Changes to an antibody Fv modelled against an HTH arsR-type domain-containing protein

The target was an HTH arsR-type domain-containing protein: MDLLEIFKALSNPTRLQILKGLKDPAKNFPPQDEGDVHTVGVCVSSIQEGIGLSQSTVSGYLATLQRVGLVEVRRIGQWTYYKRNEATISALAEIIGKDL

The starting Fv, numbered sequentially along its heavy (HC) and light (LC) chains, was: VH: QVQLVQSGAEVKKPGASVKVSCKASGYTFTYYLIHWVRQAPGQGLEWMGRIGQEESQAKYAPRLQDRVTMTRDTSTSTVYMELSSLRSEDTAVYYCARQYMLTFDYWGQGTTVTVSS VL: DVVMTQSPLSLPVTLGQPASISCKSSQSLLNSNGDSNLNWFQQRPGQSPRRLIYEASNRDSGVPDRFSGSGSGTDFTLKISRVEAEDVGVYYCMQRYYSRATFGQGTRLEIK

The predicted pose of the binder on its target:
Amino acid sequence: MDLLEIFKALSNPTRLQILKGLKDPAKNFPPQDEGDVHTVGVCVSSIQEGIGLSQSTVSGYLATLQRVGLVEVRRIGQWTYYKRNEATISALAEIIGKDL
Amino acid sequence: QVQLVQSGAEVKKPGASVKVSCKASGYTFTYYLIHWVRQAPGQGLEWMGRIGQEESQAKYAPRLQDRVTMTRDTSTSTVYMELSSLRSEDTAVYYCARQYMLTFDYWGQGTTVTVSS
Amino acid sequence: DVVMTQSPLSLPVTLGQPASISCKSSQSLLNSNGDSNLNWFQQRPGQSPRRLIYEASNRDSGVPDRFSGSGSGTDFTLKISRVEAEDVGVYYCMQRYYSRATFGQGTRLEIK
Repeated sequence: MDLLEIFKALSNPTRLQILKGLKDPAKNFPPQDEGDVHTVGVCVSSIQEGIGLSQSTVSGYLATLQRVGLVEVRRIGQWTYYKRNEATISALAEIIGKDL
Repeated sequence: QVQLVQSGAEVKKPGASVKVSCKASGYTFTYYLIHWVRQAPGQGLEWMGRIGQEESQAKYAPRLQDRVTMTRDTSTSTVYMELSSLRSEDTAVYYCARQYMLTFDYWGQGTTVTVSS
Repeated sequence: DVVMTQSPLSLPVTLGQPASISCKSSQSLLNSNGDSNLNWFQQRPGQSPRRLIYEASNRDSGVPDRFSGSGSGTDFTLKISRVEAEDVGVYYCMQRYYSRATFGQGTRLEIK
């Protein structure tokens, strides 16, 4: 776990908003046509609609979160899905509470 | 506290334009969608559109998309709704509302726009 | 667009008696959590709308417990267990689960 890179990734209000939204995607994002949000995650177009940003902007933010392991990406056919990496987030919470 | 404060009442002639402002305070303005909803006298609520961080990503009700434009000014935490080519049936109270999750949690006080000859 | 249909549109009620308002949506509002994304708003005379209920049954902060919401999917009900004078106004159901927000026609509650 690269702690400094994780903090850098979290130091953006919109990336935080996306990550918080992915905590309960059914409450934050409109329905998606393909793929169950609990199984594969949330597609970029649903995140785009829920946040009100362009697809390229949302994709850039998701790539940053994925690079540091805060979200996982899954590709099924031509669709790309994102969900929270709960293992990484739990490990981060332990480090903050015990080592910092 | 979250507040949405709208500009004052307007009286316009048919064919003119009106621009209503909605100034936000008490939260991080840029990260919430703002919706516009209007209500003609004695009528129900009609959704007009919404705007978020990017003006180019604003969405409008199909019936109004030719005449409505929504803009924002981050430096003043203000959203604007402009309706052009006004008609008498555009006489209404215009509301802004903040979206949180998939619902509206705060509303502006409303702006009365009267269109008359 | 999702059509939201309310009944009745006019609801005269005697003080202290219950009131019930129906809302039906043309598409399911059931999300992947098993909750329904249906909202109820109250508009008192001369005021802006105020949220009462979100997710079909959750009361917003400061809403009296005489208000309750129920239903799932496409069929929803708002109940007031004992109507008080301050409850006069128009009640709207609303969804923003789909891209364009839509409202019911409104139910005007009056004291008879």

Every structure and binding outcome described here was predicted by computation, not measured.

The first mutant, with phenylalanine in place of LC Ser32 in CDR-L1, ranked worse than the start. The serine had hydrogen-bonded to target His38 through both side chain and backbone. The ring lay against target Asp36 and Val37 instead, and LC Asn31 gained a bond to the backbone of target Ala26, but these apparently did not make up for losing His38.

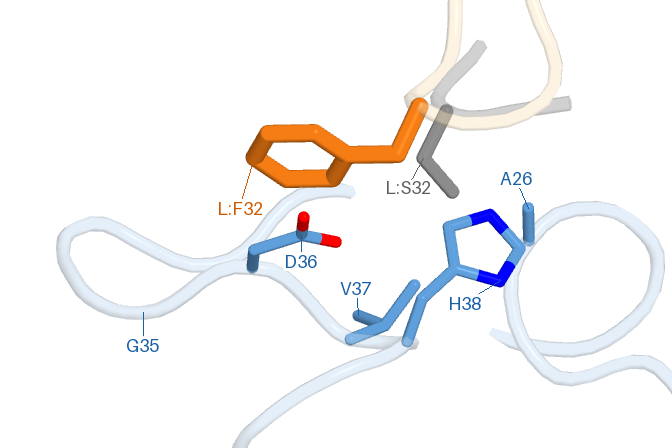
Phenylalanine (orange) in place of LC Ser32 (gray), with target residues including Asp36, Val37 and His38 in blue. Here and below, any dashes link polar atoms that lie close in one sampled model; the text goes by what most predictions agree on, which may be fewer bonds.

Glutamine in place of LC Asn33, together with tyrosine in place of LC Arg96, was computed to be strongly unfavorable. In CDR-L1 the asparagine had hydrogen-bonded to target Asp24 and His38 and touched Ala26, while in CDR-L3 the arginine had formed a salt bridge with target Glu49. The mutant could not be placed reliably on the target, and this result alone could not separate the two changes.

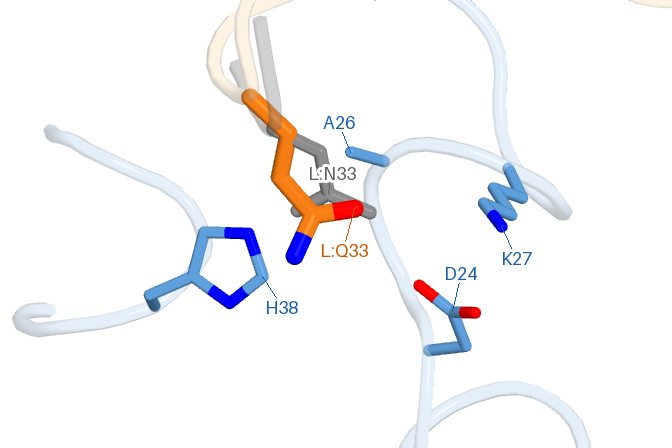
Glutamine in place of LC Asn33, with target Asp24, Ala26, Lys27 and His38.

Tyrosine in place of LC Arg96, on its own, ranked better and became the running best. The tyrosine gave up the salt bridge and made no consistent contact itself, but HC Leu33 now met target Ile51, and HC Arg50 bonded to the backbone of target Glu49. That glutamate already had HC Arg50 and HC Lys59 as partners, so another positive charge may have been surplus. The result also pointed to LC Gln33 as the likely problem in the preceding pair.

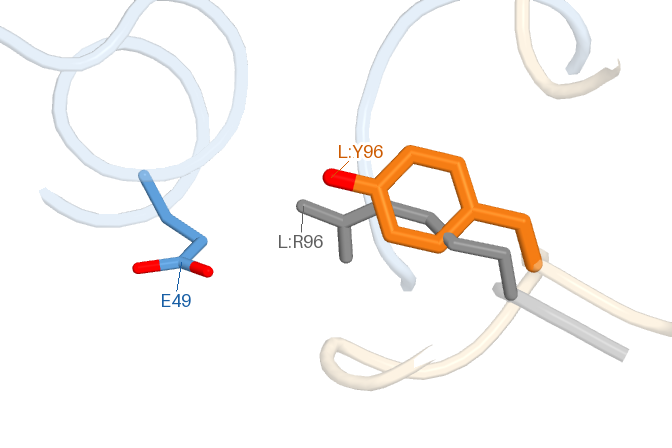
Tyrosine in place of LC Arg96, with target Glu49.

With arginine in place of HC Gln57, the design was far inferior by the score. This CDR-H2 glutamine had rested along the target loop of Gly52, Leu53 and Ser54. A longer, charged side chain may fit poorly there, though no dependable model of the complex emerged to show it.

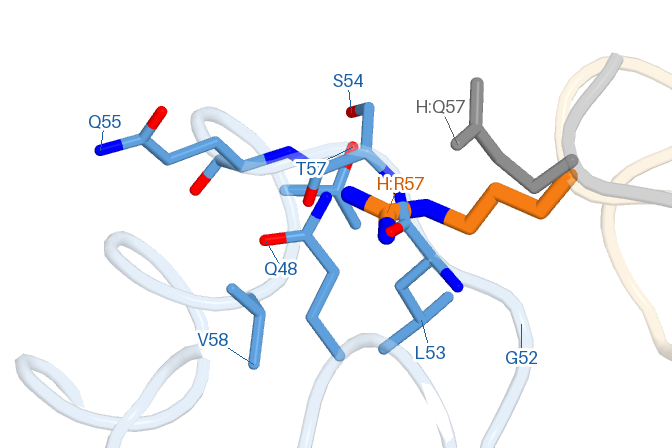
Arginine in place of HC Gln57, overlaid on the earlier pose, with target Gly52, Leu53 and Ser54.

Tyrosine in place of HC Lys59, also in CDR-H2, ranked far worse. The lysine had lain against target Glu49 and paired with its charge, which a neutral ring cannot do. The mutant's placement was uncertain, but the result suggested that this salt bridge mattered more than the one from LC Arg96.

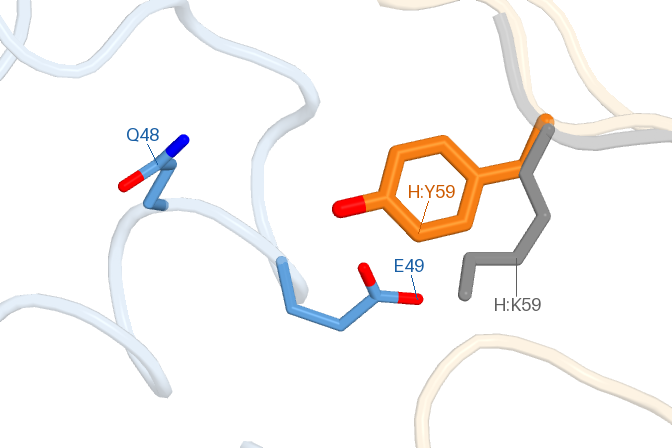
Tyrosine in place of HC Lys59, overlaid on the earlier pose, with target Gln48 and Glu49.

The next mutant combined phenylalanine in place of HC Tyr31 with leucine in place of LC Asn31, and was computed to be highly unfavorable. The original residues, in CDR-H1 and CDR-L1, had touched target Pro13 and Ala26 respectively. Both changes removed polar groups, but without a trustworthy structure neither could be singled out.

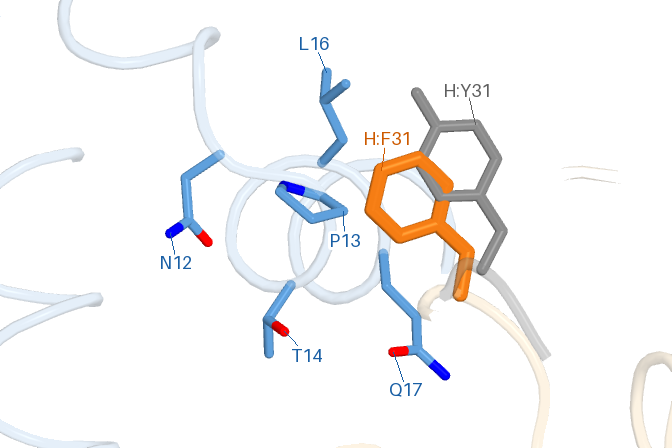
Phenylalanine in place of HC Tyr31, overlaid on the earlier pose, with target Pro13, Thr14 and Gln17.

Leucine in place of LC Tyr97 and isoleucine in place of LC Tyr98 together ranked far worse. Both CDR-L3 rings had leaned on Pro31 in a target loop. The leucine kept that contact, but the isoleucine found no stable partner. Elsewhere, HC Leu102 lost target Lys27 and Asn28, and HC Arg50 lost its bond to the target Glu49 backbone, although HC Tyr31 reached target Gln17 and HC Gln57 bonded to target Gln48. Aromatic faces stack well against proline, and branched side chains were probably a poor substitute.

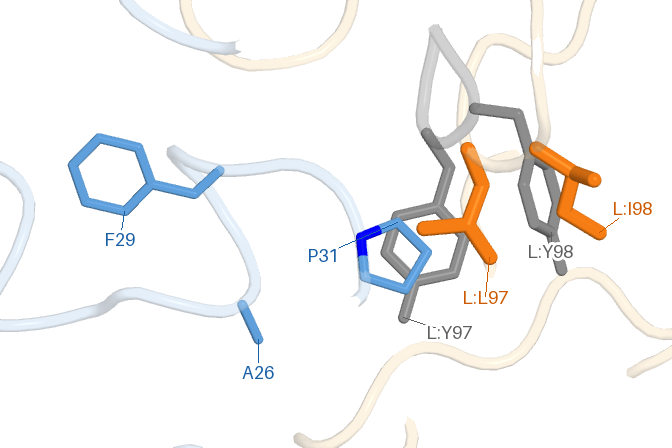
Leucine and isoleucine in place of LC Tyr97 and LC Tyr98, with target Ala26, Phe29 and Pro31.

Histidine in place of LC Asn31 was far inferior by the score. The asparagine had sat against Ala26 on a target helix, and the mutant gave no reliable arrangement. Since the earlier mutant carrying leucine here had also fared badly, the site may need asparagine's compact amide.

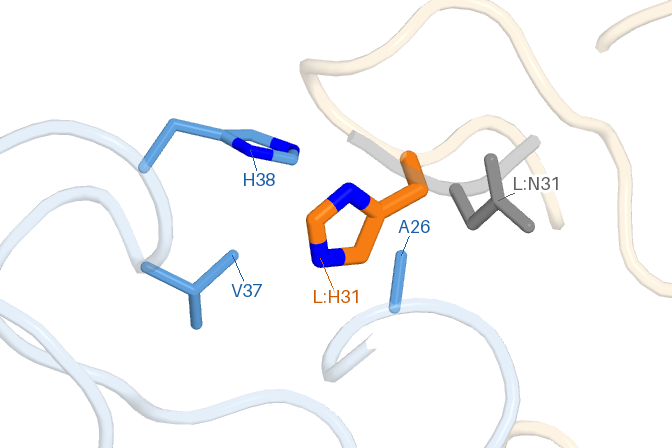
Histidine in place of LC Asn31, with target Ala26, Val37 and His38.

Isoleucine in place of HC Tyr31 was computed to be favorable and joined LC Tyr96 in the running best. By this stage the tyrosine had been touching only target Pro13. Isoleucine kept that contact while its backbone hydrogen-bonded to target Gln17, and HC Gln53 gained a bond to the backbone of target Ile51. A smaller hydrophobic side chain plausibly let the HC loops settle better against these helical residues.

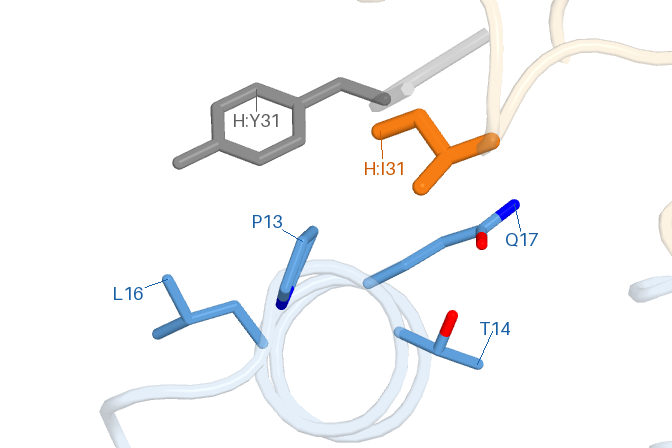
Isoleucine in place of HC Tyr31, with target Pro13, Thr14, Leu16 and Gln17.

Glutamate in place of HC Met101, in CDR-H3, left the ranking about level and was not kept. Either side chain lay against target Lys27, and the glutamate formed no salt bridge despite the complementary charge. Meanwhile HC Arg50 lost its salt bridge to target Glu49.

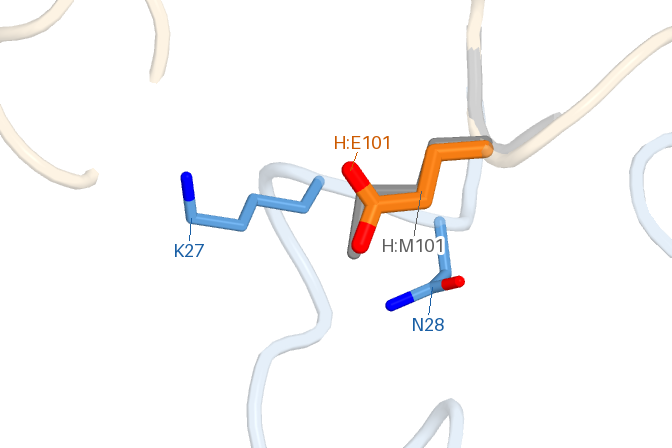
Glutamate in place of HC Met101, with target Lys27 and Asn28.

Putting tyrosine in place of HC Gln53 made the design rank far worse. This CDR-H2 glutamine had hydrogen-bonded to target Thr14 and Gln17 and to the backbone at Ile51 and Gly52, while touching Leu53. Tyrosine pressed against target Thr14, Ile51 and Leu53 and made main-chain bonds to Ile51 and Gly52, but the side-chain hydrogen bonds were gone. HC Arg50 also lost its salt bridge, although LC Glu55 gained packing with target Lys27. Bulk seemingly could not replace an amide that both donates and accepts hydrogen bonds.

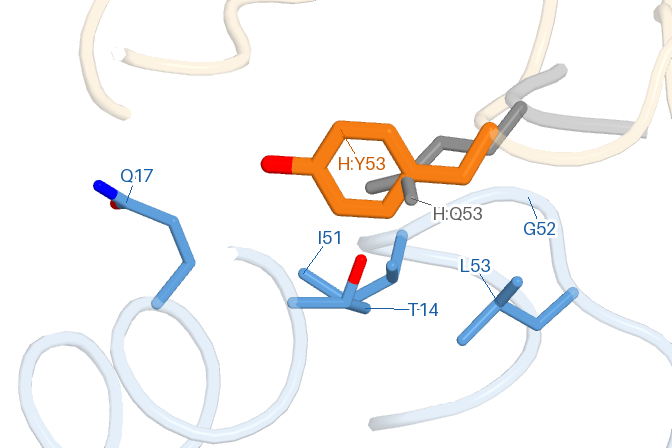
Tyrosine in place of HC Gln53, with target Thr14, Gln17, Ile51, Gly52 and Leu53.

Glutamate in place of LC Asp35, in CDR-L1, was computed to be roughly neutral, so the running best stood. The aspartate had only grazed target Lys27, whereas the longer glutamate reached it to form a salt bridge. That lysine was already paired with LC Glu55, which may be why another acid added little.

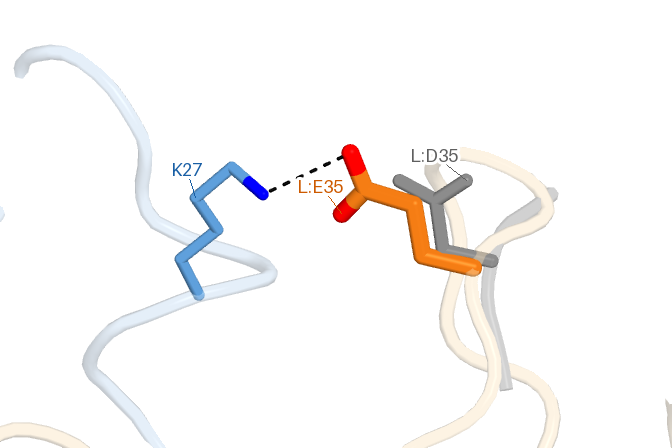
Glutamate in place of LC Asp35, with target Lys27.

Glutamate in place of HC Met101, now with glutamine in place of LC Ser32, was superior by the score, and both changes entered the running best. The glutamine kept the main-chain bond to target His38 and, though the serine's side-chain bond was lost, it bonded to the backbone of target Gly35 and Val37 and lay against that valine. HC Glu101 again touched target Lys27, HC Leu102 withdrew from that lysine, and HC Gln53 added packing with target Ile51. Because the glutamate alone had been neutral, the glutamine probably supplied the gain, offering hydrogen bonds that phenylalanine could not. It was never tried alone, however, so the two may have cooperated.

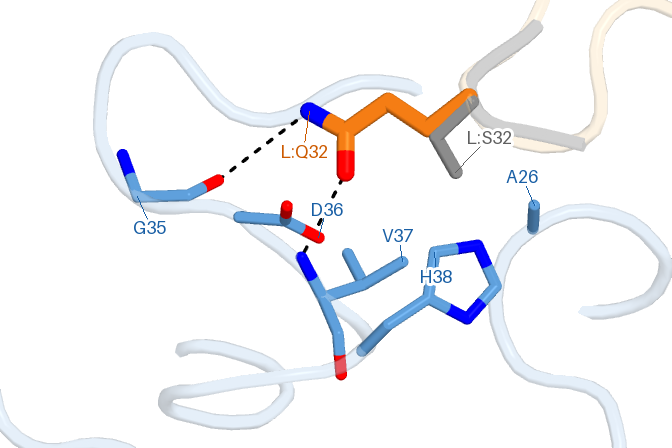
Glutamine in place of LC Ser32, with target Gly35, Asp36, Val37 and His38.

The mutant with aspartate in place of HC Glu54 ranked about the same and was not carried forward. In CDR-H2 the glutamate had hydrogen-bonded to target Gly52, Ser54 and Thr57, while the shorter aspartate retained only the contact with Leu53. The contacts did not explain why this loss cost so little.

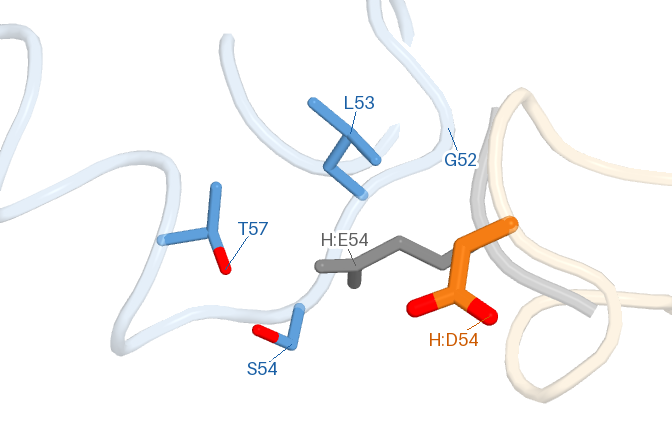
Aspartate in place of HC Glu54, with target Gly52, Leu53, Ser54 and Thr57.

Asparagine in place of HC Ile31 was computed to be unfavorable. The main-chain bond to target Gln17 survived, but the isoleucine's packing against Pro13 and Gln17 disappeared. As asparagine is also smaller than the original tyrosine, the position appeared to reward nonpolar surface as well as modest size.

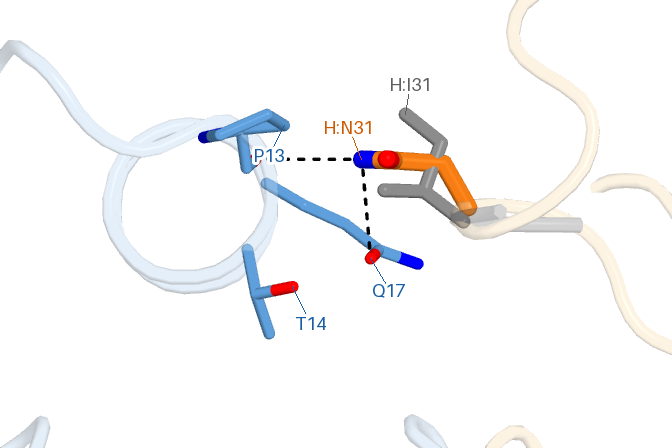
Asparagine in place of HC Ile31, with target Pro13, Thr14 and Gln17.

Glycine in place of LC Ser99, in CDR-L3, ranked worse. Both residues merely brushed target Glu49, and the differences lay in the other chain. HC Leu33 lost target Gly52, and HC Gln53 lost its bonds to target Gln17 and the Ile51 backbone, although HC Leu102 regained target Lys27. Glycine may have loosened a loop that supports its HC neighbors, but the local contacts offered no explanation.

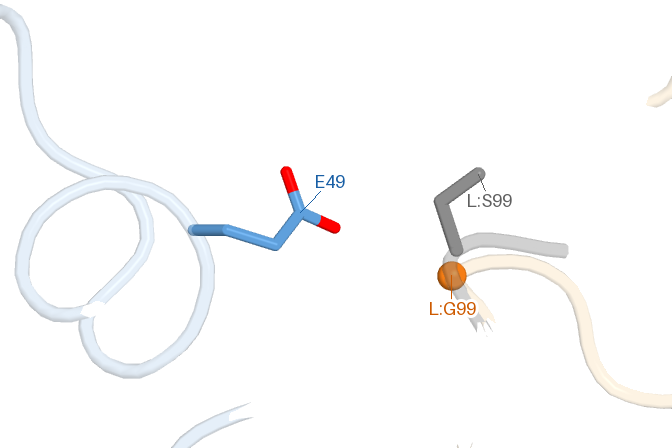
Glycine in place of LC Ser99, with target Glu49.

The best design overall carried HC Ile31, HC Glu101, LC Gln32 and LC Tyr96. It ranked far better than the start, and its interface was predicted with confidence. Its sequence was: VH: QVQLVQSGAEVKKPGASVKVSCKASGYTFTIYLIHWVRQAPGQGLEWMGRIGQEESQAKYAPRLQDRVTMTRDTSTSTVYMELSSLRSEDTAVYYCARQYELTFDYWGQGTTVTVSS VL: DVVMTQSPLSLPVTLGQPASISCKSSQSLLNQNGDSNLNWFQQRPGQSPRRLIYEASNRDSGVPDRFSGSGSGTDFTLKISRVEAEDVGVYYCMQYYYSRATFGQGTRLEIK

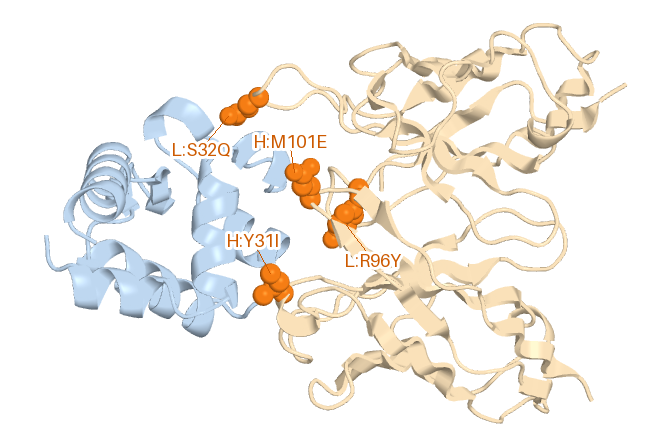
The final complex, with the target pale blue, the binder pale orange and the side chains that differ from the start as orange spheres.

Taken together, the predictions favored a compact hydrophobic residue at HC 31 against target Pro13 and Gln17, glutamine at HC 53 linking that helix to the target backbone around Ile51, and glutamine at HC 57 along the adjoining loop. Target Glu49 was best served by HC Arg50 and HC Lys59, with tyrosine rather than another arginine at LC 96. Either acid was tolerated at HC 54.

On the LC side, the predictions favored the tyrosine pair at 97 and 98 against target Pro31, asparagines at 31 and 33 beside target Ala26, and, alongside HC Glu101, a glutamine at LC 32 reaching the target backbone at Gly35 and Val37. With LC Glu55 already paired to target Lys27, extra acids there brought no clear gain by themselves. The changes to avoid, by these predictions, were rings in place of the polar residues at HC 53, HC 59, LC 31 and LC 32, arginine at HC 57, asparagine at HC 31 and glycine at LC 99.